# Side-chain requirements of a minibinder against a 2OG-Fe(II) oxygenase

The target is a 2OG-Fe(II) oxygenase from Pseudomonadota.

Target sequence: MPRADGGAPLSLDAERLAQADDDLLNLVVMNLFRPGTINLQKYFADSGAYPYWHCELHPSPEDQGESLHRVVLWTIYLNDKFREGETEFLYQRRKIVPKTGSLLIAPTAFTHTHRGNMPKGGDKYIATSWVLFRRRAAAG

Starting minibinder sequence: MEFIVDRIIKLPDGTLVFELEDYTIYVFKDGTIKVRHNKTGKEKSKKVSSPEEAGKFMIEAHKDFGENDPEEKFFLFNLGMIIFFIAKNS

All structures here are computer models, and every effect on binding is predicted from them rather than measured.

## The helical face

The first candidate carries F77V in the binder's second helix, where phenylalanine rests against target F33. The mutation is expected to reduce affinity, so the starting design remains the parent sequence, which changes only when a candidate improves on it. Valine meets target V29 instead of F33, and new contacts from binder K63 and F85 apparently cannot replace the aromatic pairing.

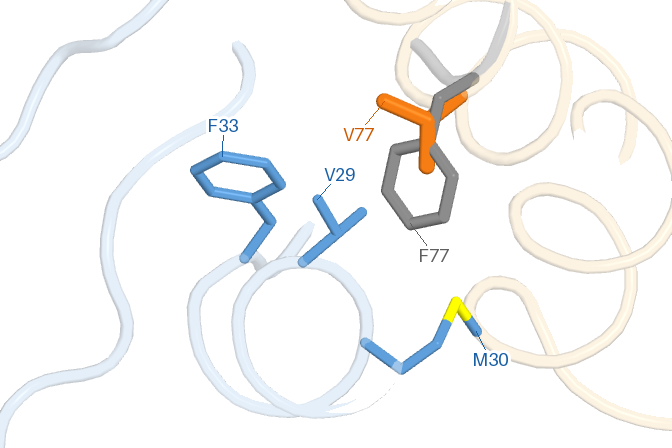
Binder F77V beside target V29, M30 and F33, with the old side chain gray, the new one orange and target residues blue. The close-ups each come from a single predicted structure, whose polar contacts are dashed; the text follows the consensus of the predictions, so the two can differ.

Further along this helix, I82K replaces an isoleucine lodged among target W74, I105 and V131. Predicted binding is greatly reduced. The variant cannot be placed reliably on the target, plausibly because burying a charge among these nonpolar side chains is too costly.

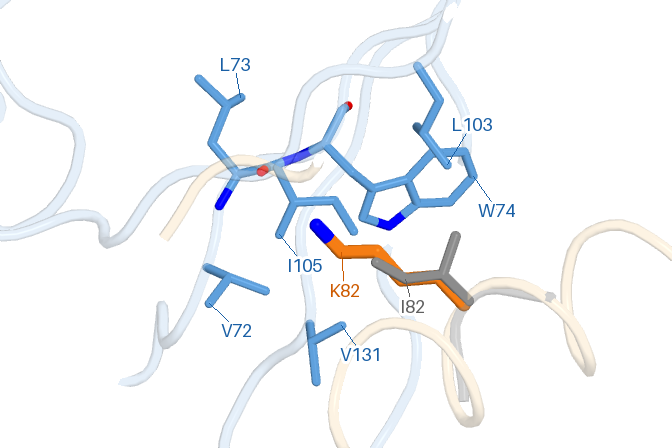
I82K laid onto the parent's pose, near target W74, I105 and V131.

F77W returns to the binder phenylalanine facing target F33 and enlarges its ring. This candidate is a far poorer predicted binder. Tryptophan still touches F33, so the contacts alone do not explain the loss. Together with valine, it suggests that the site selects for size and shape as well as hydrophobicity.

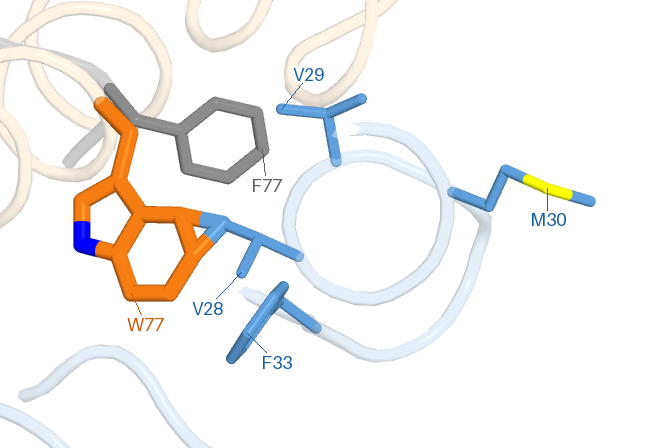
F77W with target V29, M30 and F33.

In the binder's first helix, E52Q removes the charge from a glutamate lying against target M30. Predicted binding is essentially unchanged, and the mutation is not retained. Glutamine keeps that contact and adds a hydrogen bond to the backbone of target F33. The charge seems dispensable, while the new bond may merely replace one made with water.

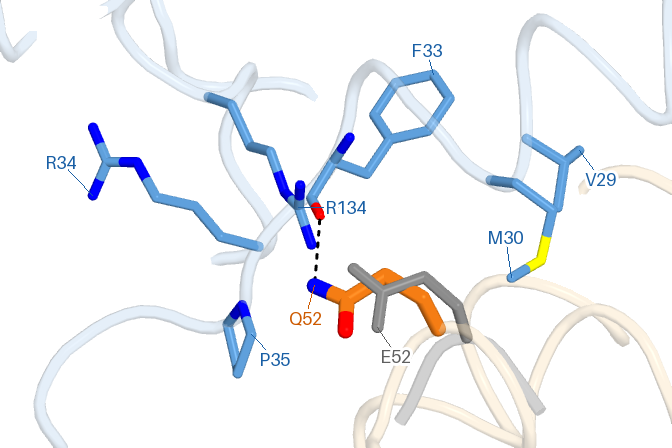
E52Q with target M30, F33 and R134.

F74M substitutes a flexible chain for the second-helix ring that touches target V72. The result is a poorer predicted binder. Methionine finds no lasting partner, and although binder K73 gains a salt bridge to target D21, binder F3, E52 and F75 each lose packing. The rigid ring may help to seat the helix.

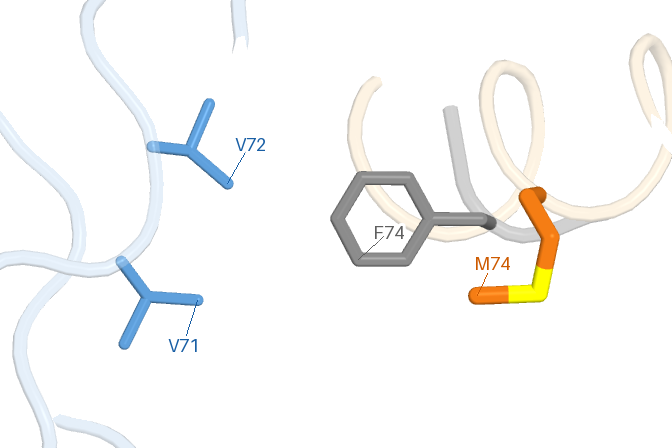
F74M with target V71 and V72.

K56V alters a first-helix lysine that has no consistent contact with the target. Predicted affinity stays about level, and the parent sequence is kept. Valine is equally disengaged, which probably accounts for the indifference.

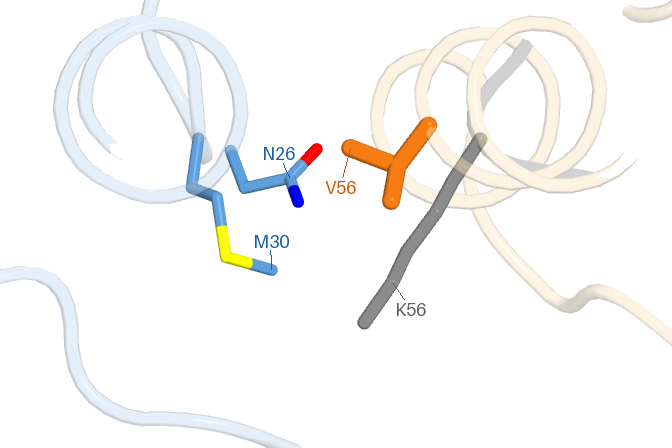
K56V with target N26 and M30.

In the second helix, M81V shortens a binder side chain that reaches target F33. Predicted binding is reduced. Valine contacts target V131 instead, so the loss may reflect poorer coverage of F33, or the weak helix preference of a β-branched residue.

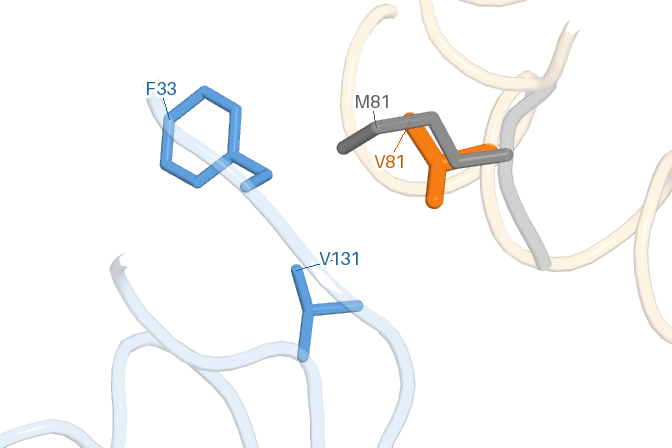
M81V with target F33 and V131.

## The paired strand and adjoining helices

The binder's first strand pairs with a target strand through backbone hydrogen bonds. Within it, I4W replaces an isoleucine that sits against target I96 and L104. A large fall in affinity is predicted. Tryptophan keeps I96 but loses L104, suggesting that its broad, flat ring cannot fit where the compact aliphatic chain does.

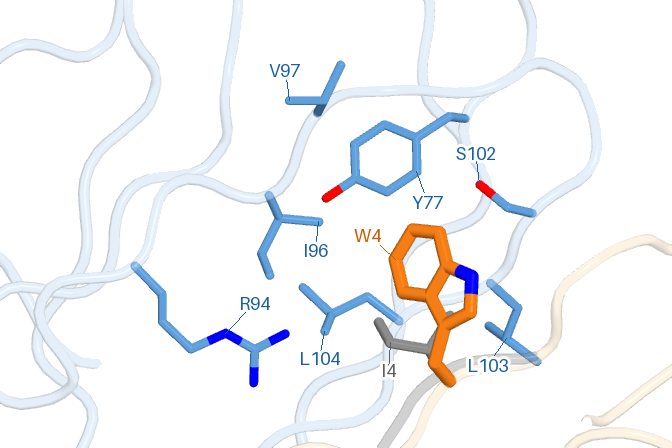
I4W with target R94, I96 and L104.

E52V places a small hydrophobic residue at the first-helix position that touches target M30. Predicted binding is sharply reduced. Valine still meets M30, while binder I4 loses target I96 and binder F85 gains target I38 and W74. Since glutamine is tolerated, the position may need a long, polar, helix-compatible side chain, whatever its charge.

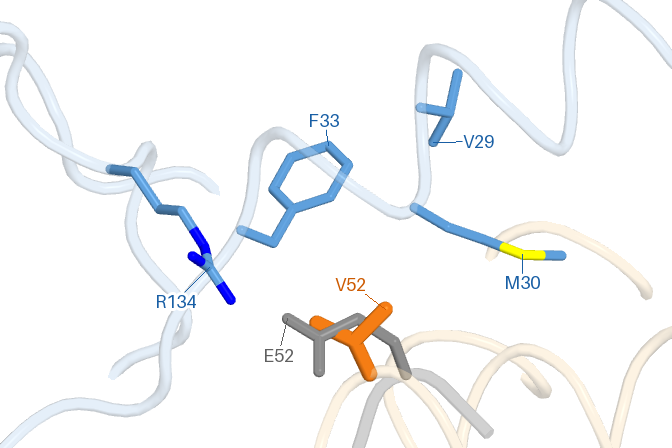
E52V with target M30, F33 and R134.

With F77R, a charged side chain replaces the binder ring beside target F33. This is expected to reduce affinity greatly. Arginine only grazes target V29, and binder F3 and F75 lose their respective contacts with target I105 and P107. A smaller, a larger and a charged replacement all fall short, which points to a close fit for phenylalanine.

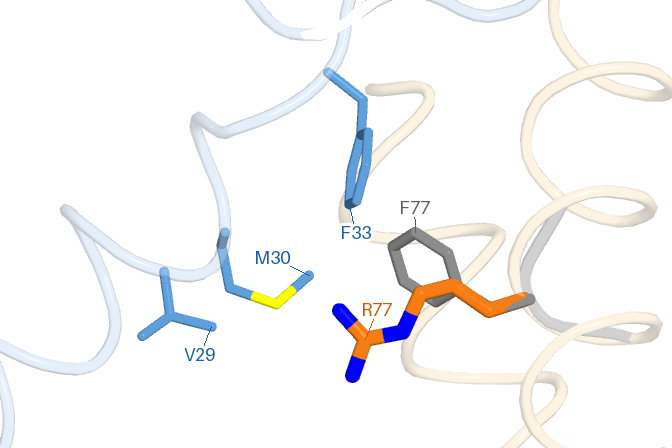
F77R with target V29, M30 and F33.

F75L trims a second-helix phenylalanine that spans target I105 and P107. The candidate is a much poorer predicted binder. Leucine scarcely reaches I105 and misses P107, and added packing from binder I8, F77 and N78 does not compensate. The full reach of the ring appears necessary to cover this patch.

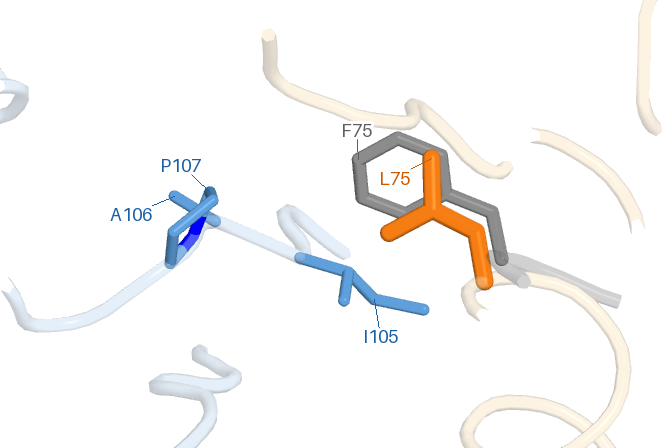
F75L with target I105, A106 and P107.

On the binder strand, I8Y changes a residue that contacts target I76 and L103 and shares a backbone hydrogen bond with target G101. Predicted affinity drops steeply. Tyrosine merely leans on G101, without the hydrogen bond or the original packing, and contacts shift elsewhere in the interface. Its bulk probably pushes this part of the strand out of place.

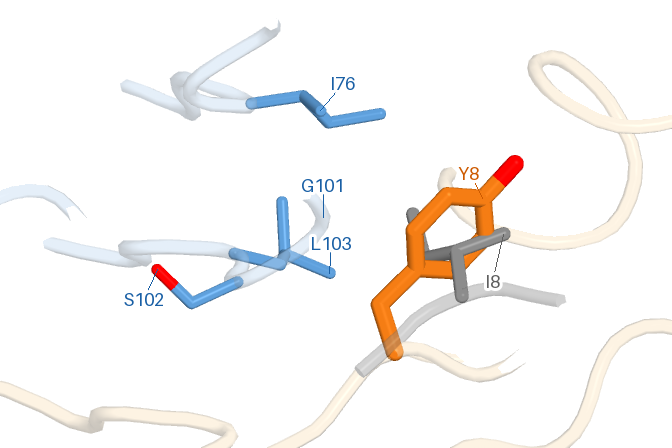
I8Y with target I76, G101 and L103.

V5L adds a single carbon to the binder strand residue that both touches target L103 and pairs with its backbone. The mutation is expected to reduce affinity substantially. Leucine preserves both interactions, but binder E2, F3 and F75 lose packing against target L104, I105 and P107, respectively, while the later part of the second helix gains contacts. Even a little extra volume may therefore shift how the binder sits.

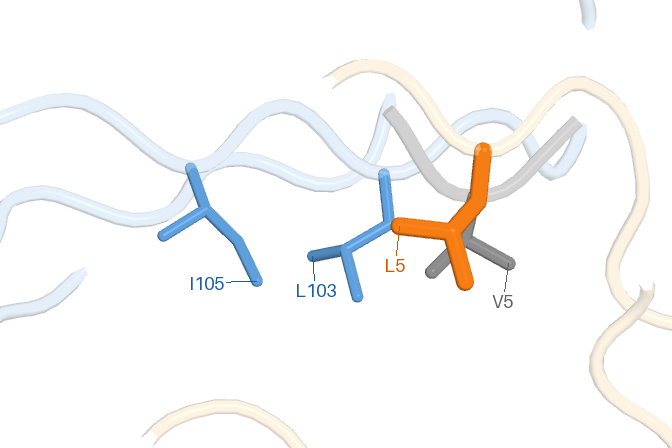
V5L with target L103 and I105.

V5W puts a much larger side chain at the same position opposite target L103. Predicted binding is far weaker than that of the parent sequence. No dependable bound arrangement emerges, consistent with the inference from leucine that there is little room beyond valine.

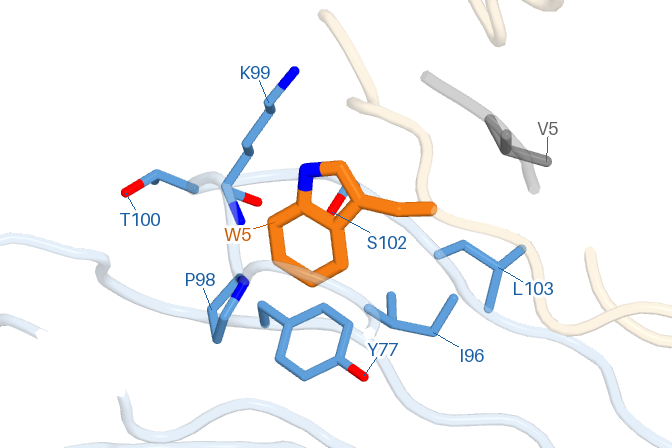
V5W laid onto the parent's pose, near target I96, S102 and L103.

## Along the second helix

E71I makes a binder position hydrophobic where the original glutamate has no persistent target partner. This candidate is a far poorer predicted binder. Isoleucine does not engage the target either, and binder F77, N78 and M81 actually gain packing, so the contacts leave the result unexplained.

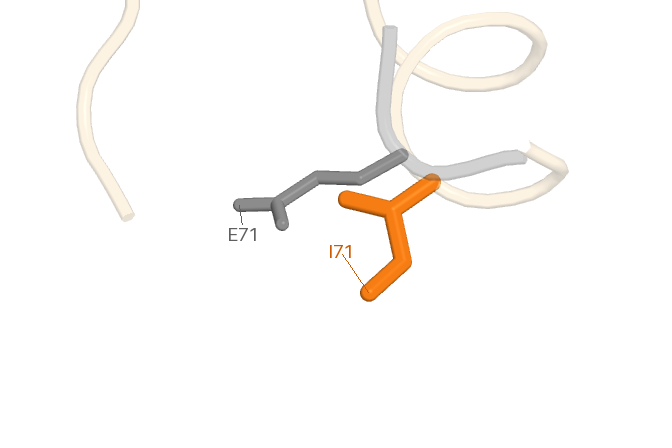
E71I, with no target residue near enough to be drawn.

Nearby, K73L replaces a binder lysine that also lacks a stable contact in the parent sequence. Predicted binding is reduced. Leucine finds no partner of its own. Packing increases around target M30, F33 and R34, but binder F3 and F75 lose target I105 and P107, respectively, which may indicate an unfavorable tilt away from the paired strand.

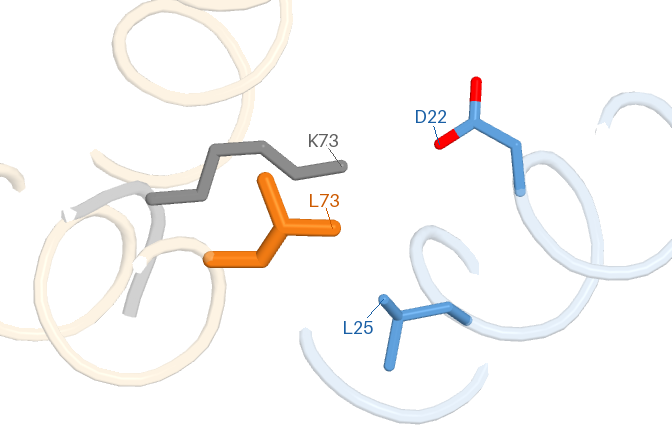
K73L with target D22 and L25.

N78F exchanges a polar binder asparagine, in contact with target V72, for an aromatic residue. The mutation is expected to enhance affinity, and this candidate becomes the parent sequence. Phenylalanine keeps V72 and extends to target F33, V71 and V131, probably filling a hydrophobic hollow that the small amide serves poorly. Binder F74 gives up its contact with target V72, while binder I59 and F85 gain target L25 and I38, respectively.

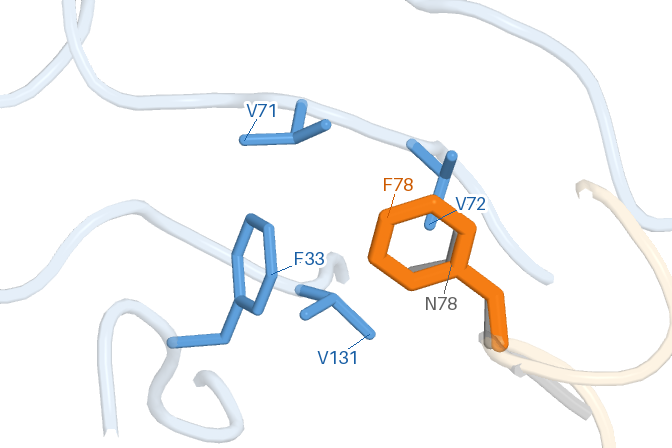
N78F with target F33, V71, V72 and V131.

On this background, F85T removes a binder ring that lies against target P35, I38 and W74. Predicted binding is improved, and the mutation is carried forward. Threonine retains only P35, but binder K56 now hydrogen-bonds to target N26, and binder F74 and F77 reach target V29 and L25, respectively. The smaller residue may let both binder helices settle more closely against the target helix.

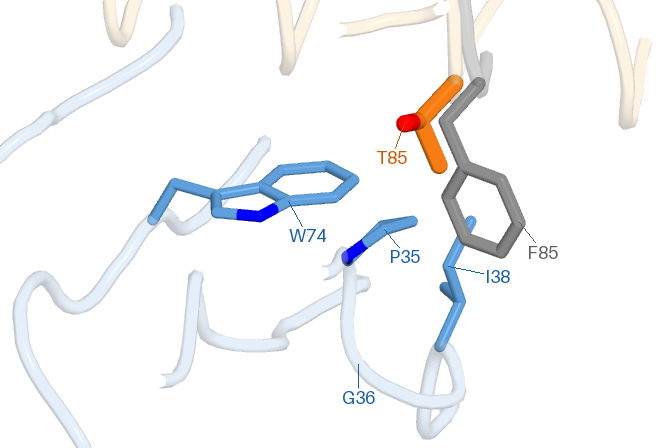
F85T with target P35, I38 and W74.

## The interface as a whole

The best design combines N78F and F85T. It is a far better predicted binder than the starting sequence, and its interface is modelled with confidence.

Final sequence: MEFIVDRIIKLPDGTLVFELEDYTIYVFKDGTIKVRHNKTGKEKSKKVSSPEEAGKFMIEAHKDFGENDPEEKFFLFFLGMIIFTIAKNS

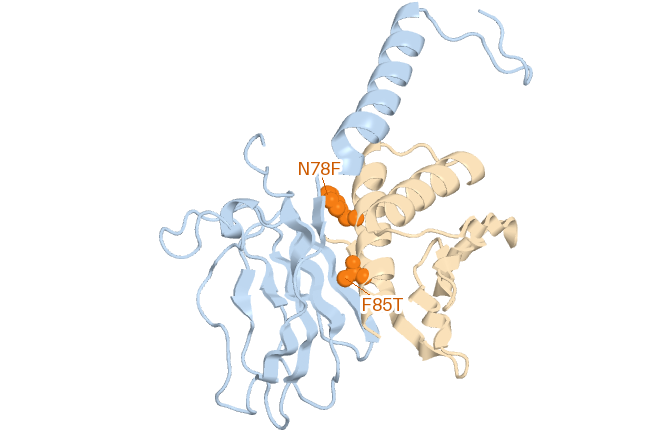
The final complex, with the target pale blue, the binder pale orange and the mutated side chains F78 and T85 as orange spheres.

The predictions favor a binder strand that pairs with the target backbone at G101, L103 and I105 and carries compact, β-branched side chains: isoleucine at positions 4 and 8, and valine at 5. Beside it, the second helix supplies the hydrophobic center. Binder F75 covers target I105 and P107, binder F77, F78 and M81 gather around target F33, and binder I82 meets target W74, I105 and V131. Phenylalanine is preferred to methionine at binder position 74 in the starting background, whereas a small threonine is preferred at 85, at least once F78 is present.

Around this center, the predictions favor keeping polar binder residues: glutamate or glutamine at 52, glutamate at 71 and lysine at 73. In the final model, binder E2, E52, K63 and K73 form salt bridges with target R94, R134, D22 and D21, respectively, although their separate contributions are not established. The changes to avoid are bulkier side chains on the paired strand, charges in the hydrophobic center, resizing of the well-fitted binder residues at 75, 77 and 81, and hydrophobic replacements at 52, 71 and 73.